# Side-chain changes in a minibinder for a Fur family regulator

The binder covers a mostly helical surface of a Fur family transcriptional regulator from Gammaproteobacteria. Here a methionine and exposed tyrosines lie among polar and charged side chains.

Target sequence: MTDQKQAILDKASAHCQQLGERLTPKRERLLDLLLAADGPKSAYDLISDHQAAYGEAPAAMSVYRMLNFLVDAGLAHKLATTNQFLACSHISCEHDHEIPQFLICDQCQAVEEVGMQRALMTELKASASQVGFQMGSQQLEVHGLCARCAQAASVADS

Starting minibinder, 94 residues: SRVDEIADRHADQVDAVAQIFFRTLDDPDATEGSRQAALQRIDRLLNSFSAELTGVLVIFAIEYKEAEDDLNGEQEAFTQSLIDLLTRKYKEQQ

Co-folded model of the target and the binder:
């Protein structure tokens, strides 16, 4: 375990305490698996990863309960279009609720996290309000091709 | 396993049920009324589920109740109500 990862887990625990919650050992192990992942993971992937890492396959609904906790605590993000999860890249950050943008490659599943400008968030909220939609905790998911996959597709077409 | 493969294939539907259930299970202000409302929402979702997926959810709910050791009496009863609902729906879909 690297000192960097341990520092992130310690900050996650402190964050939970500020919310009046506890990052239990079970919740911490699931967050640890998300932090070690090379990309978004489904609940099914995490059951398998947990068995591989800890020698135990947890009950599927227990994993969903823990994932819901991690998302509600702001420690993980759920990609709604794929129902996959990733650790929040800003666990150690104290910022004013900027909403991350996730650029998701449909070919290789690479995820690029970029920040959203506050003015753009305001315009998005205004658009949602035109139809009576109340935006809550939001993230922007944009699906497409990463630079590498886009280049490969361009070469194949030529 | 086959159960895990089915759940993964229908991850949206499994997640929808789990969200309703655990939001209510973990709500310290939950009432019998809010628990019944959650079960009714889940019941409506199940109308669009295959029998195969509903059967998987029965297995998951039973496994969860048997594995979980920190439920209070109200939470345990609510979990049993979910199992009863899922089991009834599964039988109706057969």

Binder helix 1 runs from target Y44 past target Y64 to target R65. Helix 3 lies against target M61, and the loop after it also reaches target R65. Both chains have a tyrosine at position 64; mutations always refer to the binder.

All structures here are predicted, and every effect on binding is a computed judgment of the modelled interface, with nothing measured. Each step starts from the best design so far and is compared with it.

## Step 1: D15->N and F22->Y

On helix 1, D15 forms a salt bridge with target K78, while F22 rests against target M61, Y64 and R65. Computed binding goes down sharply, and the model finds no reliable placement for the binder. Either the lost charge or a partly buried hydroxyl could be responsible.

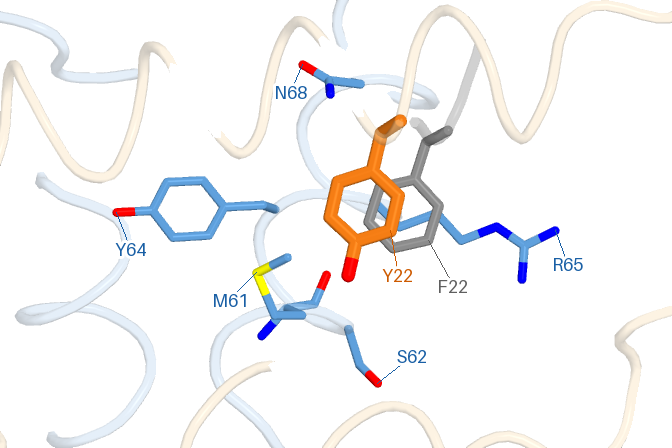
F22->Y beside target M61, Y64, R65 and N68, with the old side chain gray, the new one orange and target residues blue. The close-ups each come from a single predicted structure, whose polar contacts are dashed; the text goes by what most predictions agree on, which may be fewer bonds.

## Step 2: D26->W and A61->V

D26 on helix 1 pairs with target R65, and A61 on helix 3 only grazes target M61. The mutations send computed binding far down, leaving the docking uncertain. Tryptophan removes a charge pair and both replacements add bulk, but their effects cannot be separated.

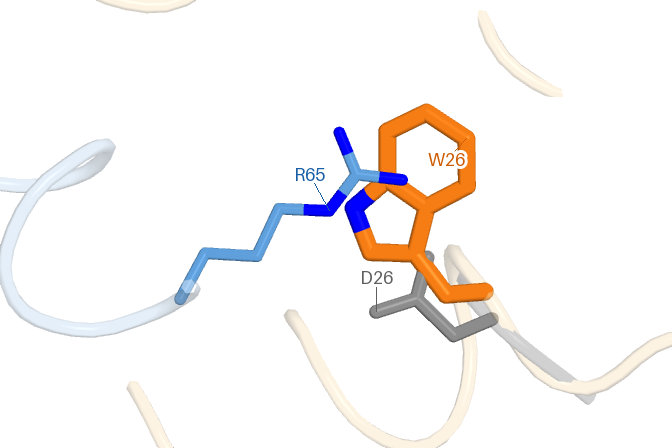
D26->W near target R65, with the variant overlaid on the earlier design's pose.

## Step 3: A11->D

A11 on helix 1 makes only glancing contact with target N83. With aspartate here, computed binding goes up, and the mutation is carried forward. D11 makes a hydrogen bond to target N83 involving the backbone, and binder D15 now lies against target Y64. A polar residue probably suits this spot beside the target's asparagine.

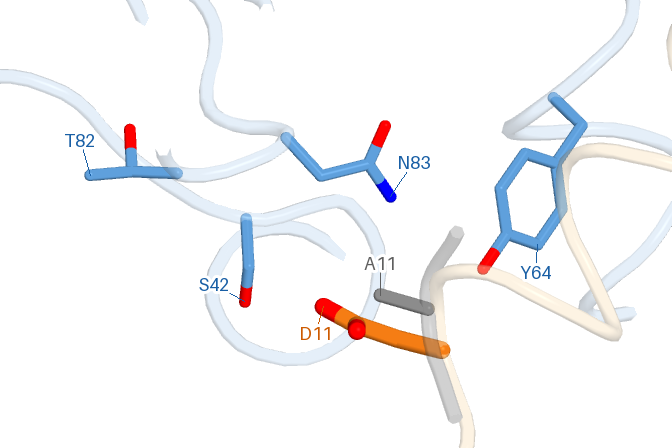
A11->D among target S42, Y64, T82 and N83.

## Step 4: D15->A

Binder D15 touches target Y64 and N83 as well as pairing with target K78. Trimming it to alanine brings computed binding down. A15 keeps only the tyrosine contact, and the hydrogen bonds from binder D11 to target N83 and from binder Q19 to target N68 disappear. The salt bridge may help hold this stretch of helix in position.

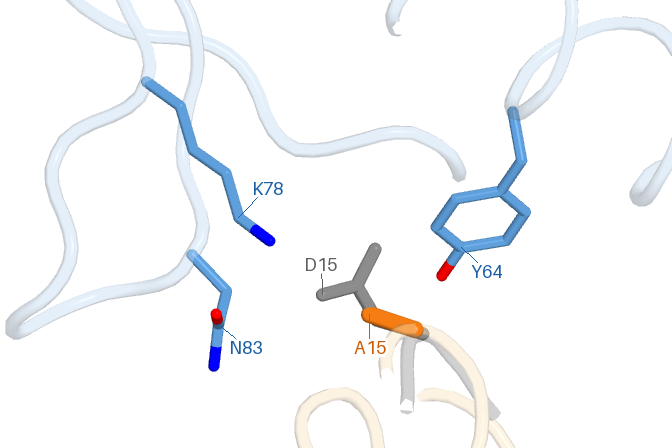
D15->A facing target Y64, K78 and N83.

## Step 5: E63->D and Y64->E

On helix 3, E63 brushes target A59, while binder Y64 covers target M61 and S62 and hydrogen-bonds to target R65. Computed binding goes down. D63 has no lasting contact, and E64 only hydrogen-bonds to target S62. Binder F21 also leaves target M61. Reduced cover over that methionine is a plausible cause, although neither mutation is tested alone.

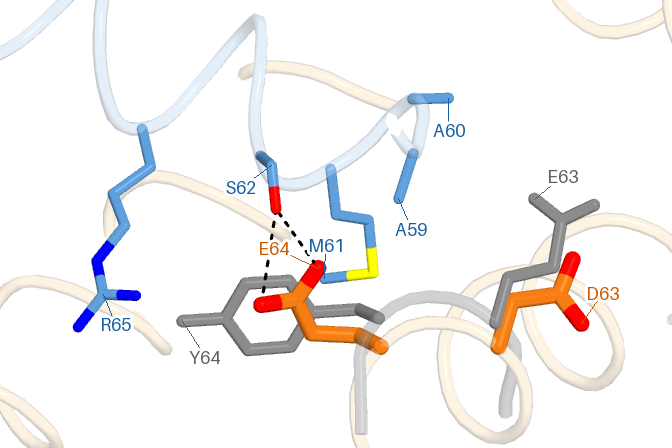
Y64->E and E63->D beside target A59, M61, S62 and R65.

## Step 6: Y64->R

Arginine replaces the same binder tyrosine, which contacts target M61, S62 and R65. Computed binding falls a long way, and no dependable complex emerges. The likely problems are the missing ring and a positive charge placed next to target R65.

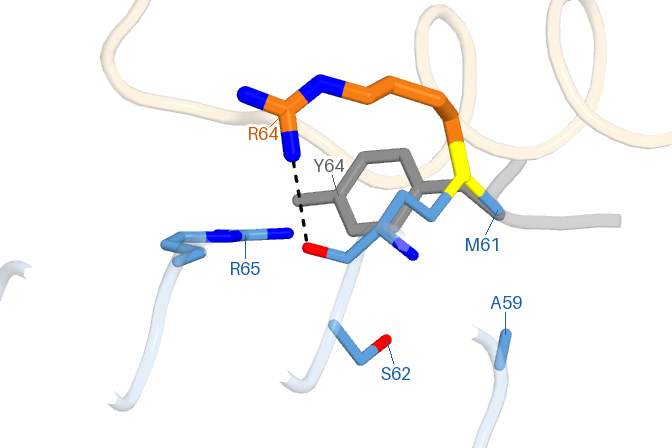
Y64->R near target M61, S62 and R65.

## Step 7: A18->K and A61->G

A18 on helix 1 sits against target Y64, and binder A61 lies at the edge of target M61. Together the mutations drive computed binding steeply down, with the binder's position unresolved. Lysine may not fit the space alanine occupies, and glycine may loosen helix 3.

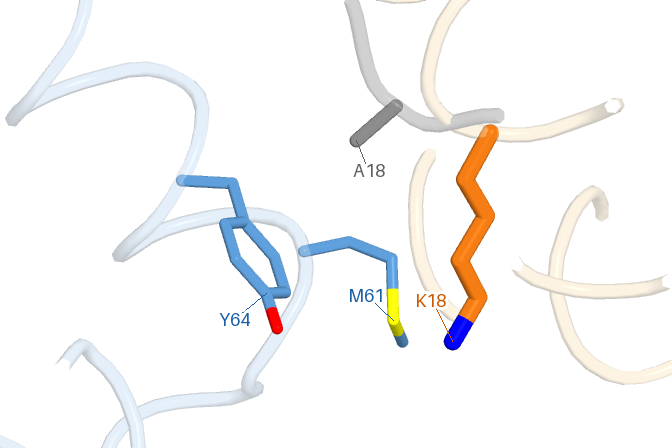
A18->K next to target M61 and Y64.

## Step 8: F22->I and E68->Y

Binder F22 spans target M61, Y64 and R65, and E68 in the binder's loop pairs with that arginine. Computed binding goes down by a wide margin. I22 reaches only target R65, and Y68 merely skims target S62. Other contacts rearrange, with binder A18 meeting target M61 as F21 leaves it. Losing both aromatic packing and a salt bridge probably outweighs the new contacts.

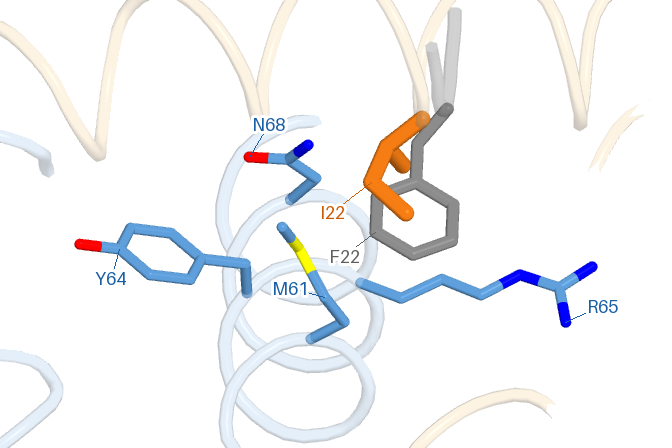
F22->I with target M61, Y64, R65 and N68.

## Step 9: E68->D

This mutation shortens the loop glutamate that pairs with target R65. Computed binding holds about level, so the best design so far retains E68. D68 preserves the salt bridge, and binder E63 settles against target A59. The loop seems able to accommodate either length of acid.

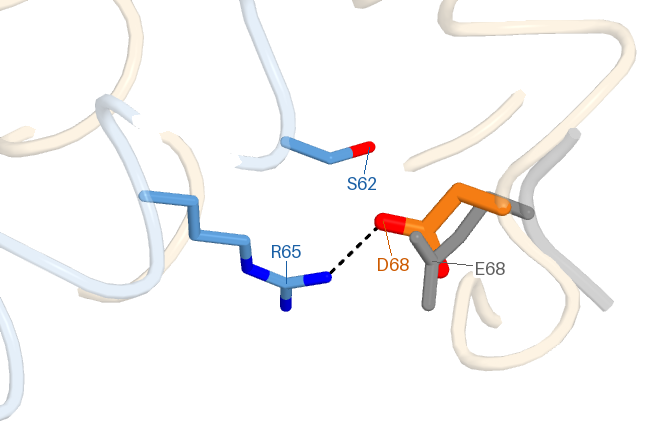
E68->D beside target S62 and R65.

## Step 10: D26->E

D26, the helix 1 partner of target R65, grows by a methylene group. Computed binding goes down heavily. E26 still forms the salt bridge but comes close to the negatively charged target D72. Farther along the helix, binder D4 loses its packing against target Y44, and D11 its bond to target N83. Charge repulsion and a small shift of the helix could explain the cost.

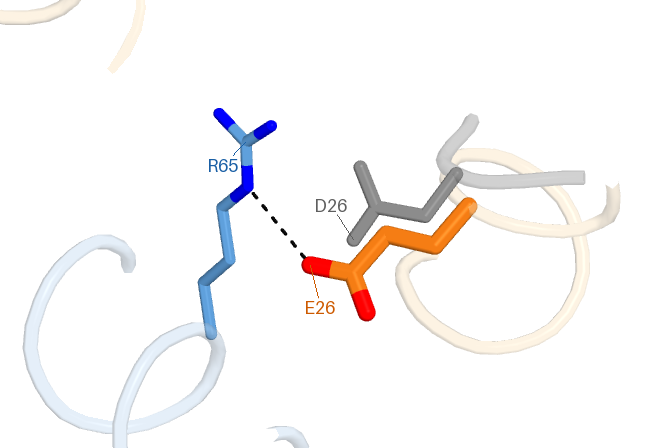
D26->E next to target R65.

## Step 11: Q19->I

Q19 on helix 1 hydrogen-bonds to target N68. Isoleucine takes computed binding far down, and the model cannot place the binder with confidence. A branched, nonpolar side chain is probably a poor neighbour for the target's amide.

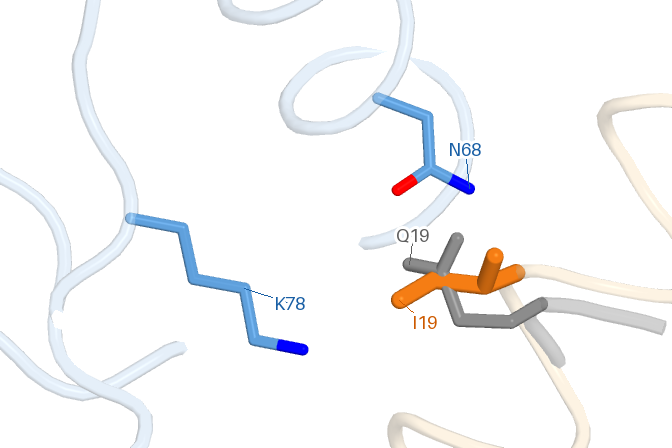
Q19->I near target N68 and K78.

## Step 12: D15->E and Y64->F

Binder D15 pairs with target K78, and binder Y64 lies over target M61 and S62 while hydrogen-bonding to target R65. Computed binding is essentially unchanged, and the pair is not adopted. E15 keeps the salt bridge, and F64 rests on target M61 and R65. Binder E68 gains a hydrogen bond to target S62, while Q19 loses its bond to target N68. The charge and the ring appear to preserve what matters, though opposing effects could cancel.

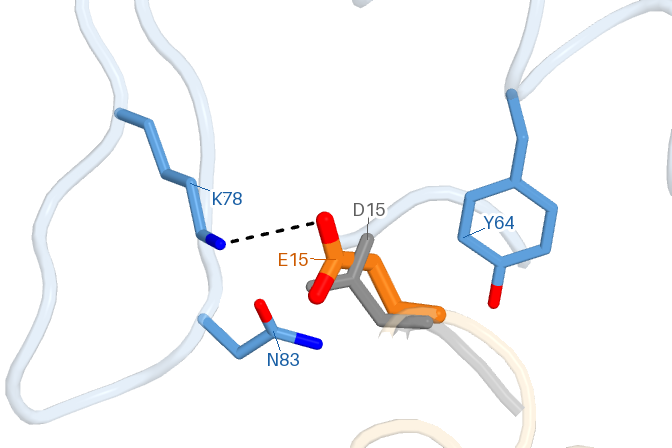
D15->E among target Y64, K78 and N83.

## Step 13: D4->M

Near the start of helix 1, D4 touches and hydrogen-bonds to target Y44. Methionine moves computed binding up and joins D11 in the best design so far. M4 contacts both target Y44 and I47. Binder E68 gains a hydrogen bond to target S62, while D11 loses its bond to target N83. The longer, nonpolar side chain probably makes better use of this hydrophobic patch.

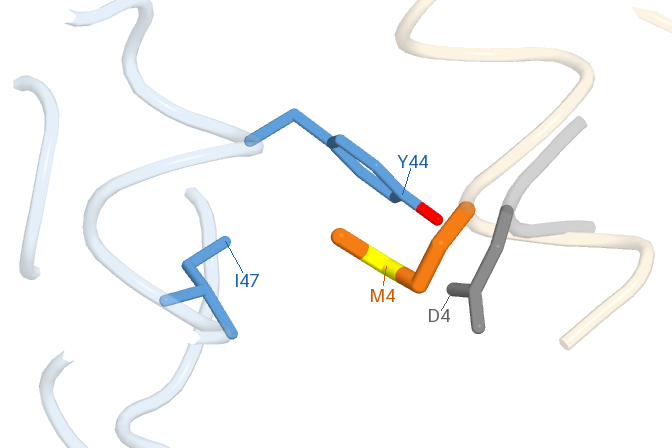
D4->M beside target Y44 and I47.

## Step 14: D8->R and Y64->F

D8 on helix 1 leans on target Y44, and binder Y64 contacts target M61, S62 and R65. Computed binding goes up, and both mutations are kept.

R8 stays against target Y44 and adds a salt bridge to target D45, while F64 lies across target M61, S62 and R65. Binder M4 leaves target Y44, but D11 now hydrogen-bonds to it, and D12 bonds to target N83. The new charge pair is an appealing explanation, although no variant isolates either mutation.

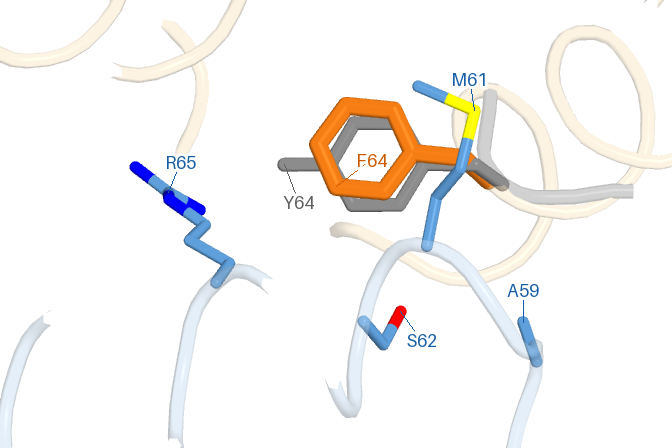
Y64->F with target A59, M61, S62 and R65.

## Step 15: D15->I and E68->H

Binder D15 and E68 form salt bridges with target K78 and R65, respectively. Replacing both pulls computed binding down. I15 touches target Y64, K78 and N83, and H68 hydrogen-bonds to target S62 and R65. Binder D70 also loses its salt bridge to target R65, and Q19 its bond to target N68. The new contacts apparently do not make up for the lost charge pairs.

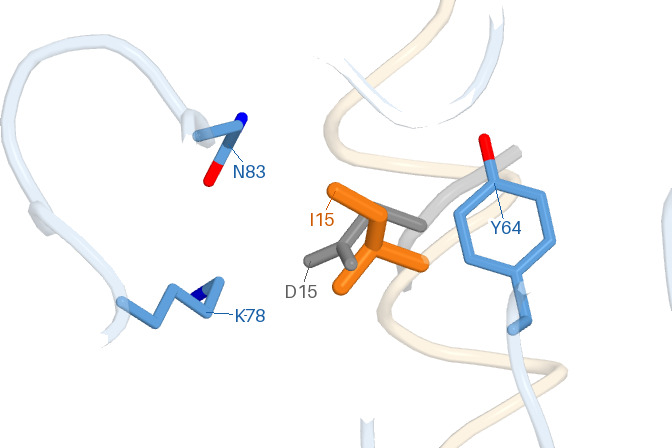
D15->I facing target Y64, K78 and N83.

## Step 16: Q19->Y and D26->W

Aromatic residues replace binder Q19, which bonds to target N68, and D26, which pairs with target R65. Computed binding goes down drastically, with no trustworthy arrangement of the chains. Large rings may crowd these polar sites, but there are no reliable contacts to confirm this.

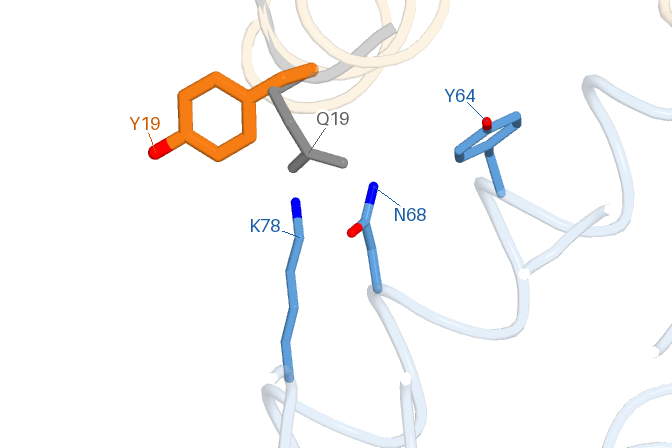
Q19->Y near target Y64, N68 and K78.

## Step 17: F60->D

F60 on helix 3 covers target A60 and M61. With aspartate in its place, computed binding goes down. D60 touches only target M61, and binder D11 loses hydrogen bonds to target Y44 and Y64. A short, charged side chain probably shields this nonpolar patch less well than a ring.

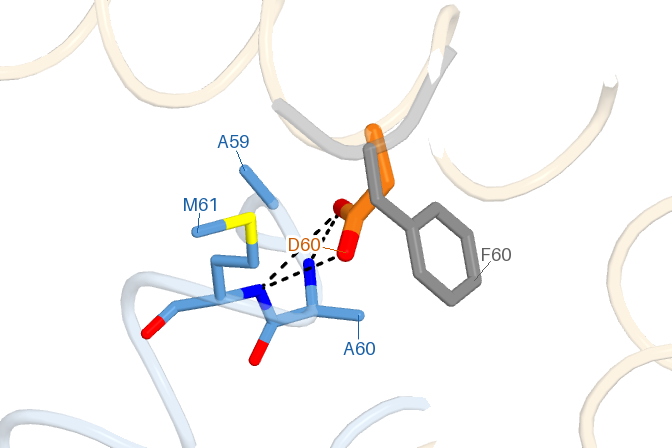
F60->D beside target A59, A60 and M61.

## The final design

The best design overall comes from step 14 and carries D4->M, D8->R, A11->D and Y64->F. Its computed binding is far above that of the start, and its interface is predicted with confidence.

Final sequence: SRVMEIARRHDDQVDAVAQIFFRTLDDPDATEGSRQAALQRIDRLLNSFSAELTGVLVIFAIEFKEAEDDLNGEQEAFTQSLIDLLTRKYKEQQ

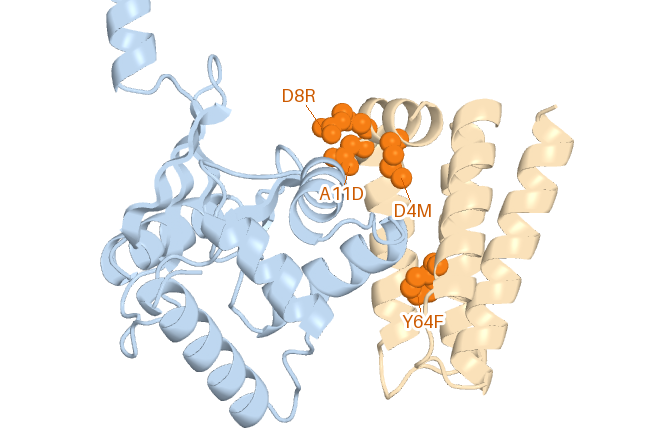
The whole final complex, with the target pale blue, the binder pale orange and side chains that differ from the start as orange spheres.

## What this target wants from a binder

The predictions favor a nonpolar centre, with binder F21, F22, F60 and F64 around target M61, and compact V14 and A18 against target Y64. At the start of helix 1, they favor methionine at position 4 reaching target I47 and aspartate at 11 near the target's tyrosines. Arginine at 8 pairs with target D45, though its predicted benefit is seen only together with F64.

Around the centre, the favored designs match the target's charges. Binder D26, E68 and D70 surround target R65, and an acid at 15 meets target K78. Either acid appears acceptable at 68, and possibly at 15, whereas position 26 favors the shorter aspartate. Glutamine at 19, facing target N68, is preferred to the replacements tried.

The predictions argue against neutralizing these acids, lengthening binder position 26 toward target D72, or replacing the rings at binder positions 60 and 64 with charged residues. Bulk at 18 and replacements for F22 also look unfavorable, though that evidence comes only from paired mutations.